Researcher: The target is the ribosomal processing cysteine protease Prp from Veillonellaceae: MITVETWSKPEAFISKFRITGHAEAEDEQLGYDLVCASVSSIALTAAFGIKNVLHKQGVYKSDSGYLLVDLGKESDSYTEVIIQTMLNGLTEVQKQFPERIIMKNHRR

The starting binder is an antibody Fv: VH: EVQLVESGGGLVQPGGSLRLSCAASGFSVDDDDMTWVRQAPGKGLEWVSVIFVGGLTSYADSVKGRFTISRHNSKNTLFLQMNSLRAEDTAVYYCAREEDFEGMDVWGQGTTVTVSS VL: DIQMTQSPSSLSASVGDRVTITCRASQSIHNYLNWYQQKPGKAPKLLIFAASSLHTGAPSRFSGSGSGTDFTLTISSLQPEDFATYYCQQDYEDLTYTFGQGTKLEIK

Structure prediction before any mutation:
């Protein structure tokens, strides 16, 4: 199970996202490896776009089965484009594997 | 009125098993990260386990392989299955909710587990 | 694992005193640091999250500061109900939480 979480204040840009569950990809079930690879590629590309193309300061933490990007107050319309593009890509993976990906939007 | 109420504590022999329950009201246990934290008599707080939104779980090294955190949405209840209990597991066990990386903002009253021969 | 060390382990103070409690992380946790108050026989209560944000319902005499490895909880004017044990807790390390050992604040 892969969980994609985003955080935003009402009517504000997404300031944080977390993707968890990649650790189970080492399971013997081969279908899970393809989903984990797809999610990792999409999510890491988004994180690198924010960090290396937009040069945004923030927390960028990546480990087996865990990705966290916390932009704090660095989020803007450019980071939003990247994050929404990431979410669109993850949604397309979810359409093919609906039991493997959960999307949660935390609004406060 | 967000509330958490623990139950299922008691006296058990070393090597025994016990299942703790944490009934939630005012929110869904699926919507936030849910945790167990314990406190041995006269000691500090020790994190035990977490179940994240979406079901990923993690455990403190001291309980890994012996304890299992779970939740049931239809009962709006968090559980901690404790197996192979040891004397050092003696503690008050709290369940807690963490919303949005903003700390454990809701705690239960605690349930006491005593492991002695 | 990230270790959290509080200082002092205990202290005595009088009503009206300014009190400072420190917490040190063994590695950077950015601002992912929470403070809790616990009275004997009661569950902990959240005071401060994200190092410096006051939790709704916590008294304004409490404040938090710091980032990285060094954090401070300050009580500007100690009240009788503030005699308790205080804990810091990291919320940064992948899939784990760690509490400090606690600081017991006693009446002088």
């Amino acid at each position: 199970m892969i969980t994609v979480e985003t955080w935003s204040k009402p009517e504000a840009f997404i300031s944080k996202f977390r993707i968890t569950g990649h650790a189970e990809a080492e399971d013997e079930q081969l279908g899970y490896d393809l989903v984990c690879a797809s999610v990792s590629s999409i999510a890491l590309t988004a994180a690198f776009g924010i960090k290396n193309v937009l040069h945004k300061q923030g927390v960028y933490k990546s480990d087996s089965g865990y990705l966290l990007v916390d932009l704090g107050k660095e989020s803007d319309s450019y980071t939003e484009v990247i994050i929404q593009t990431m979410l669109n890509g993850l949604t397309e993976v979810q359409k093919q594997f609906p039991e493997r990906i959960i999307m949660k939007n935390h609004r406060r | 009125e967000v509330q958490l109420v623990e139950s299922g504590g008691g006296l058990v022999q070393p090597g025994g098993s016990l299942r703790l329950s944490c009934a939630a009201s005012g929110f869904s246990v699926d919507d936030d990260d849910m945790t167990w934290v314990r406190q041995a008599p006269g000691k500090g707080l020790e994190w035990v386990s977490v179940i994240f939104v979406g079901g990923l779980t993690s455990y403190a090294d001291s309980v890994k392989g012996r304890f299992t955190i779970s939740r049931h949405n239809s009962k709006n209840t968090l559980f901690l299955q404790m197996n192979s209990l040891r004397a050092e597991d003696t503690a008050v066990y709290y369940c807690a909710r963490e919303e949005d990386f903003e700390g454990m903002d809701v705690w239960g009253q605690g349930t006491t587990v005593t492991v002695s021969s | 694992d990230i270790q959290m060390t509080q200082s002092p382990s205990s202290l005595s103070a009088s009503v009206g005193d300014r009190v400072t409690i420190t917490c040190r992380a063994s590695q950077s946790i950015h601002n992912y640091l929470n403070w809790y108050q616990q009275k004997p026989g009661k569950a902990p209560k959240l005071l401060i999250f994200a190092a410096s944000s006051l939790h709704t319902g916590a008294p304004s005499r409490f404040s938090g500061s710091g980032s990285g490895t060094d954090f401070t909880l300050t009580i500007s004017s100690l009240q009788p109900e503030d005699f308790a044990t205080y804990y810091c807790q990291q919320d940064y390390e992948d899939l784990t939480y760690t509490f400090g050992q606690g600081t017991k604040l006693e009446i002088k």

Where does it sit?

Modeller: Mainly across the target's strands, where Trp7, Val59, Tyr66 and Leu68 lie among charged residues such as Lys16, Arg18, Lys61 and Asp70. Binder residues carry H: or L: for heavy or light chain, target residues have no prefix, and numbering is sequential along each chain. The structures, and every verdict on binding, are computed rather than measured. Each variant is built on and compared with the incumbent, the best design so far.

Researcher: What would you expect H:D100N, in CDR-H3, to do to binding strength?

Modeller: Probably weaken it. H:Asp100 rests against Trp7 and His106 and hydrogen-bonds to the histidine, whereas the asparagine variant has no reliable pose. The side chains are similar in shape, so the negative charge may matter beside this basic patch.

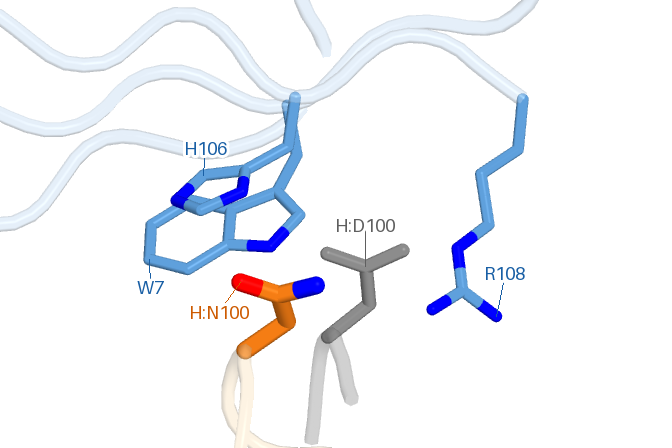
H:D100N near Trp7, His106 and Arg108, with the old side chain gray, the new one orange and target residues blue. Each close-up shows one of several predicted models, with close polar atoms joined by dashes; the discussion ignores those that don't recur across predictions.

Researcher: Would you expect H:F52L, in CDR-H2, to help the binder engage?

Modeller: Yes, it should help greatly, and this becomes the incumbent. The phenylalanine only grazes Arg18, while leucine packs against it. H:Val53 also gains contact with Glu5, H:Phe101 with Leu68, and L:Tyr32 with Val59. A smaller side chain may let both chains settle closer.

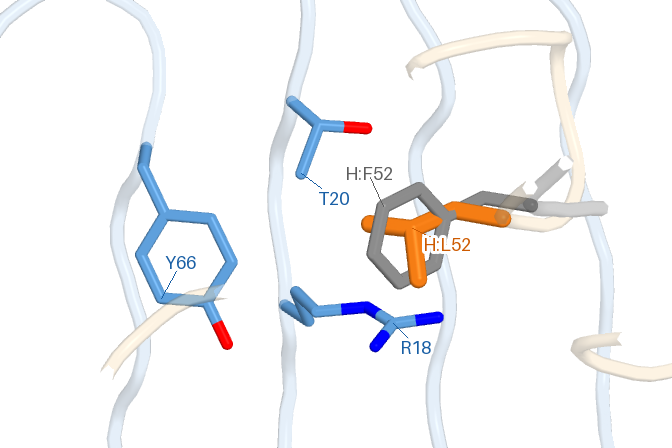
H:F52L with Arg18, Thr20 and Tyr66.

Researcher: Compared with the incumbent, does L:E93D in CDR-L3 improve binding?

Modeller: No, predicted binding is on a par, so the incumbent stays. The glutamate hardly reaches Lys61, and aspartate forms a salt bridge with it. However, L:Asp94 gives up its own bridge to Lys61, pairing with Arg18 and hydrogen-bonding to Tyr66 instead. The acids seem to trade partners without net gain.

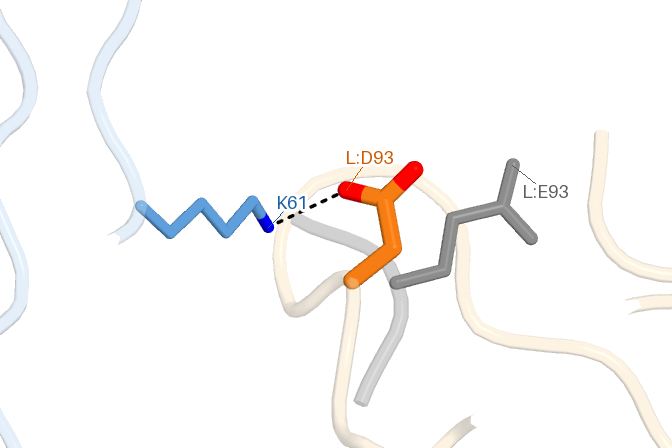
L:E93D with Lys61.

Researcher: Are H:D100E and L:Y92H together deleterious?

Modeller: Yes, severely so in the prediction. In the incumbent, H:Asp100 hydrogen-bonds to Trp7 and forms a salt bridge with Arg108, while L:Tyr92 lies against Lys61 and makes a backbone hydrogen bond to it. The variant cannot be placed with confidence. A longer acid or a smaller ring could each disturb the fit, but their effects cannot be separated.

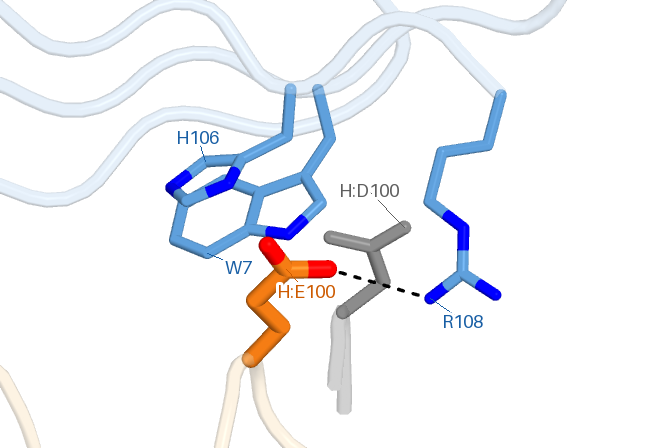
H:D100E with Trp7, His106 and Arg108.

Researcher: Does H:V53M, in CDR-H2, make the binder stick better?

Modeller: No, it makes predicted binding worse. Valine packs against Glu5 and Lys104, and methionine extends to Thr3 too. But H:Asp31 exchanges its salt bridge with Lys104 for a backbone hydrogen bond, and H:Asp100 loses packing against Arg108. The longer side chain may nudge neighbouring loops out of place.

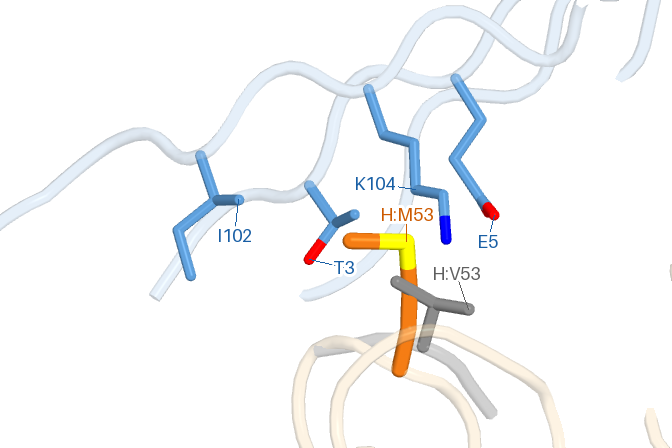
H:V53M with Thr3, Glu5, Ile102 and Lys104.

Researcher: After H:V53A with H:F101Q, how well does it bind?

Modeller: Probably far less well than before, and no dependable pose emerges. Alanine trims the side chain lying against Glu5 and Lys104. Glutamine replaces a CDR-H3 ring that touches Trp7, Lys16, Arg18 and Leu68. Lost nonpolar packing is a plausible cause, though neither edit can be singled out.

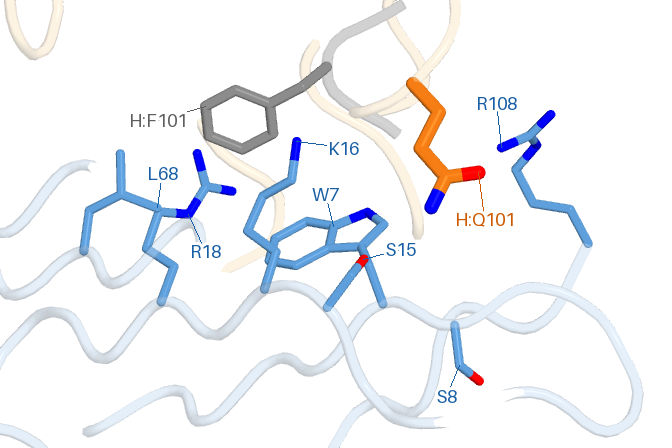
H:F101Q laid onto the incumbent's pose, with target residues including Trp7, Lys16, Arg18 and Leu68.

Researcher: What should H:G54N with H:F101Y do to binding strength?

Modeller: Probably weaken it sharply, again leaving the pose uncertain. H:Gly54 only brushes Met1 and Thr3, yet its CDR-H2 loop may need glycine's flexibility. Tyrosine keeps the ring at H:101 but adds a hydroxyl that could be costly to bury. Either edit might be responsible.

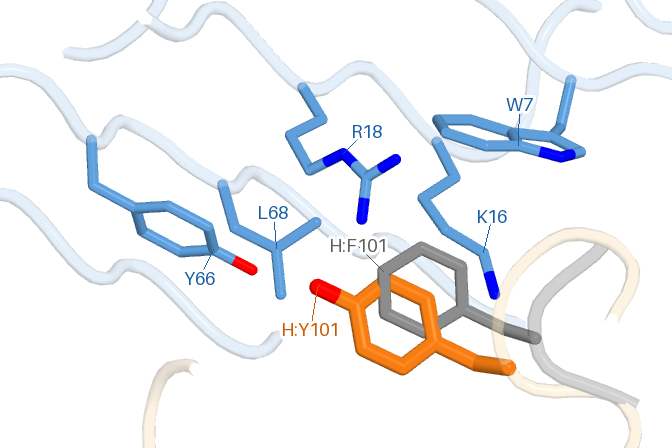
H:F101Y laid onto the incumbent's pose, with Trp7, Lys16, Arg18, Tyr66 and Leu68.

Researcher: Would H:D31L in CDR-H1, together with L:D94A, help engagement?

Modeller: No, the pair should hinder it. H:Leu31 makes only a backbone hydrogen bond to Lys104, where aspartate makes a salt bridge. L:Ala94 still touches Tyr66 and avoids the like charge of Asp63, but loses the bridge to Lys61. H:Val53 also shifts from Glu5 and Lys104 to Thr3. The lost charge pairs probably outweigh the relief, though each edit's share is unknown.

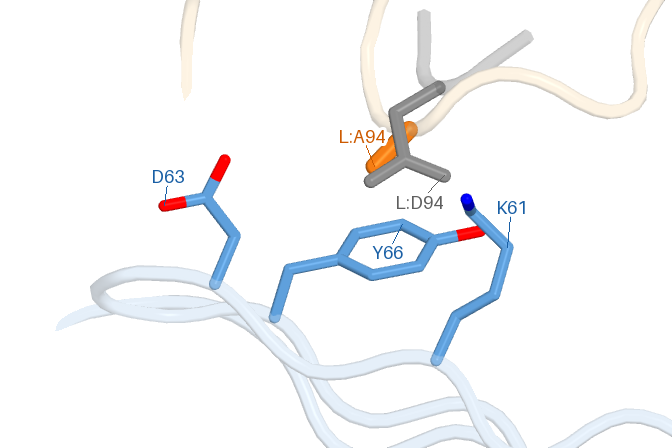
L:D94A with Lys61, Asp63 and Tyr66.

Researcher: Against the incumbent, does H:V53P with H:E99Y improve binding?

Modeller: Yes, predicted binding improves, and both edits carry forward. Proline keeps valine's packing on Glu5 and Lys104 and adds a backbone hydrogen bond to Thr3. In CDR-H3, H:Glu99 has no consistent partner, whereas tyrosine lies against Arg108. H:Leu52 also reaches Thr20. Proline may steady its loop, and aromatic rings suit arginine's flat end, but the credit belongs to the pair.

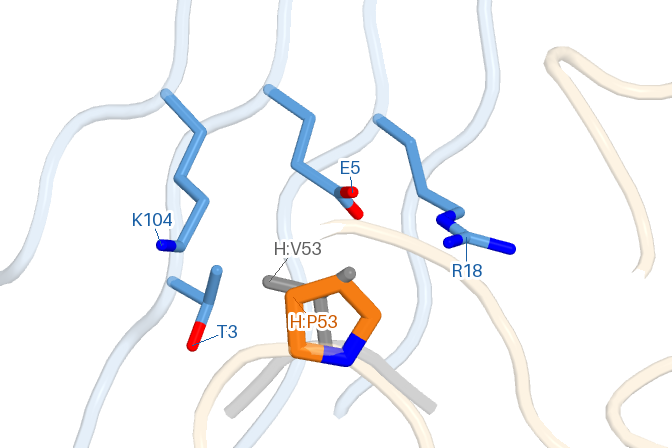
H:V53P with Thr3, Glu5, Arg18 and Lys104.

Researcher: Is H:F101S deleterious?

Modeller: Yes, it is predicted to be. Serine hydrogen-bonds to Lys16 but gives up the ring's packing against Trp7, Lys16, Arg18 and Leu68. This edit comes alone, and suggests that a small polar group cannot replace a broad surface against those nonpolar residues and long basic side chains.

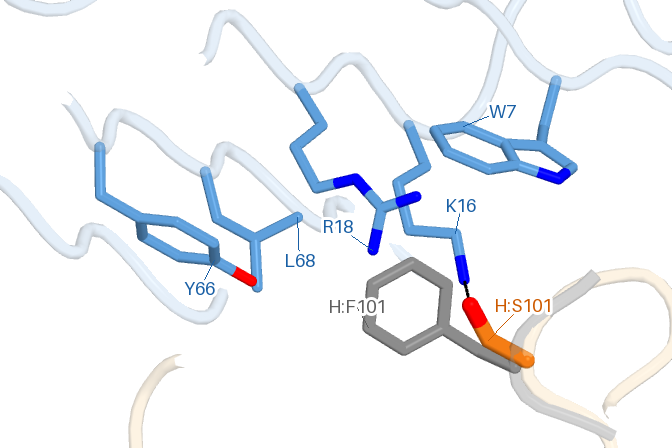
H:F101S with Trp7, Lys16, Arg18, Tyr66 and Leu68.

Researcher: Does L:Y32K, in CDR-L1, make the binder stick better?

Modeller: No, modelled binding stays roughly where it is, and tyrosine is kept. It packs against Val59, Leu68 and Asp70 and hydrogen-bonds to Asp70. Lysine replaces this with a salt bridge to Asp70, while L:Tyr92 picks up Val59. These gains appear to offset the missing ring.

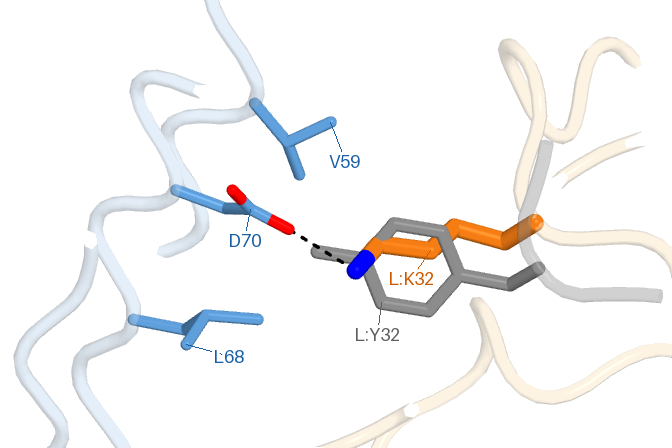
L:Y32K with Val59, Leu68 and Asp70.

Researcher: After L:H30Y, also in CDR-L1, how well does it bind?

Modeller: Probably much better than before, making it the new incumbent. Both histidine and tyrosine rest on Val59, which the larger ring may cover better. In the heavy chain, H:Tyr99 gains Trp7 and His106, but H:Asp100 loses its hydrogen bond to Trp7 and its packing on Arg108. H:Leu52 leaves Thr20, and H:Arg97 approaches the like-charged Arg108. These mixed changes do not fully explain so large a gain.

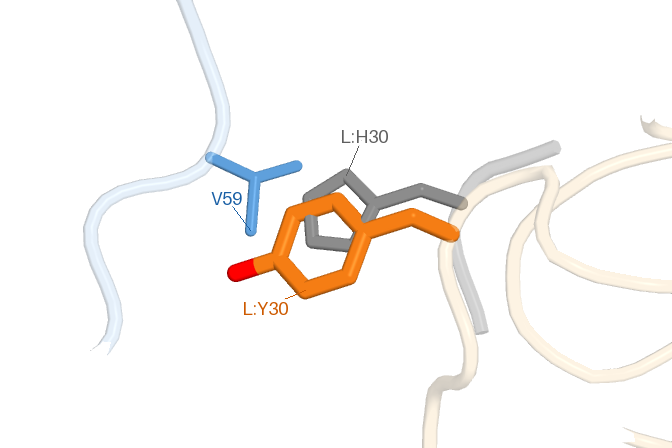
L:H30Y with Val59.

Researcher: What do you expect H:D30E, in CDR-H1, to do to binding?

Modeller: Probably nothing, so it is not adopted. Either acid only skims Lys104, and the extra length brings no new contact at this edge of the interface.

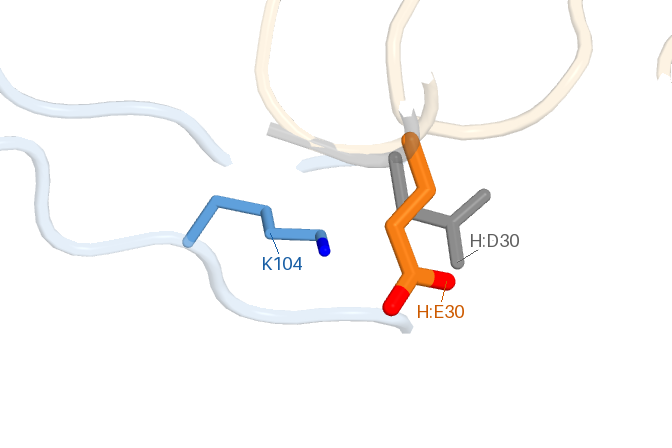
H:D30E with Lys104.

Researcher: Would L:E93A help the binder engage?

Modeller: No, it should hinder engagement. Glutamate and alanine both make only marginal contact with Lys61, so the contacts do not explain the drop. Since aspartate is tolerated here, a negative charge near the lysine may help even without a steady salt bridge.

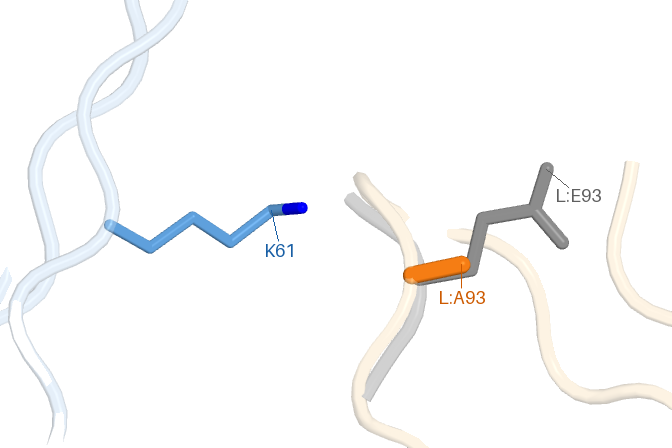
L:E93A with Lys61.

Researcher: Compared with the incumbent, does H:P53L improve binding?

Modeller: No, predicted binding declines steeply. Leucine keeps proline's contacts with Glu5 and Lys104 and adds Thr3. However, H:Leu52 moves from Arg18 to Thr20, which H:Leu56 leaves, while H:Asp100 gains His106. As with methionine, extra bulk seems to displace the neighbours, and losing proline's rigidity may add to the cost.

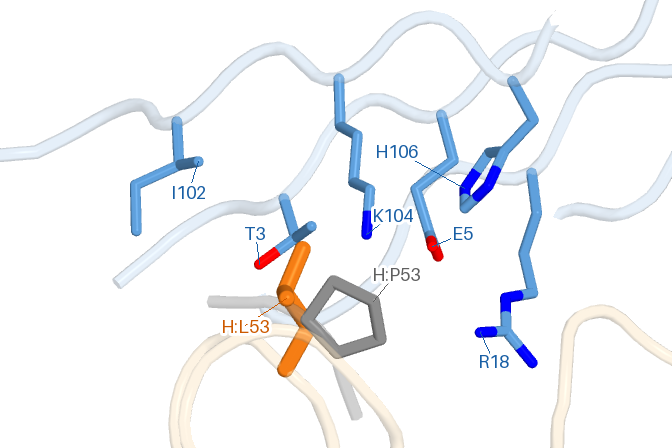
H:P53L with Thr3, Glu5, Arg18, Ile102, Lys104 and His106.

Researcher: Which design comes out best overall?

Modeller: The one carrying H:F52L, H:V53P, H:E99Y and L:H30Y. It has a confidently modelled interface and is predicted to bind far better than the start: VH: EVQLVESGGGLVQPGGSLRLSCAASGFSVDDDDMTWVRQAPGKGLEWVSVILPGGLTSYADSVKGRFTISRHNSKNTLFLQMNSLRAEDTAVYYCAREYDFEGMDVWGQGTTVTVSS VL: DIQMTQSPSSLSASVGDRVTITCRASQSIYNYLNWYQQKPGKAPKLLIFAASSLHTGAPSRFSGSGSGTDFTLTISSLQPEDFATYYCQQDYEDLTYTFGQGTKLEIK

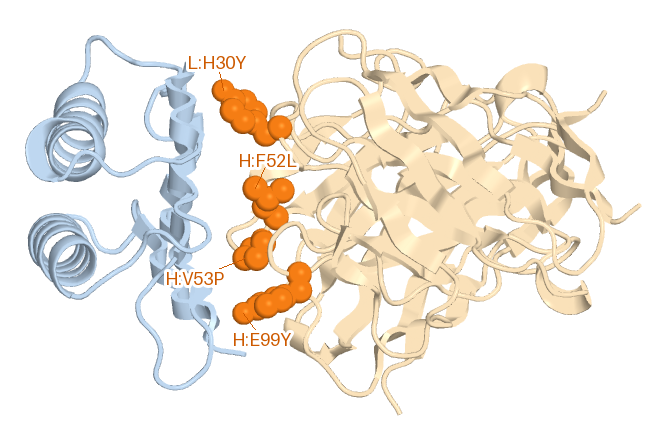
The final complex, with the target pale blue, the binder pale orange and side chains that differ from the start as orange spheres.

Researcher: So what does this target want from a binder?

Modeller: The predictions favor well-fitted packing surrounded by acids. That means phenylalanine at H:101 against Lys16, Arg18 and Leu68, leucine at H:52 against Arg18, and tyrosine at L:30 over Val59. They also favor compact proline at H:53 beside Glu5 and Lys104, introduced together with tyrosine at H:99, which covers Trp7, His106 and Arg108. L:Tyr92 and L:Leu95 supply packing on Lys61 and Tyr66, and L:32 can meet Asp70 with either tyrosine or lysine.

In the final model, H:Asp31 pairs with Lys104, H:Asp32 with Arg108, H:Asp33 with Arg18, H:Asp100 with Lys16, and L:Asp94 with Lys61, though not all are tested individually. Either acid serves at H:30 and L:93.

The predictions argue against neutralizing H:100 or L:93, putting longer side chains at H:53, returning to phenylalanine at H:52, or trading the H:101 ring for a small polar group. An added contact seems to pay only when the neighbouring residues keep their fit.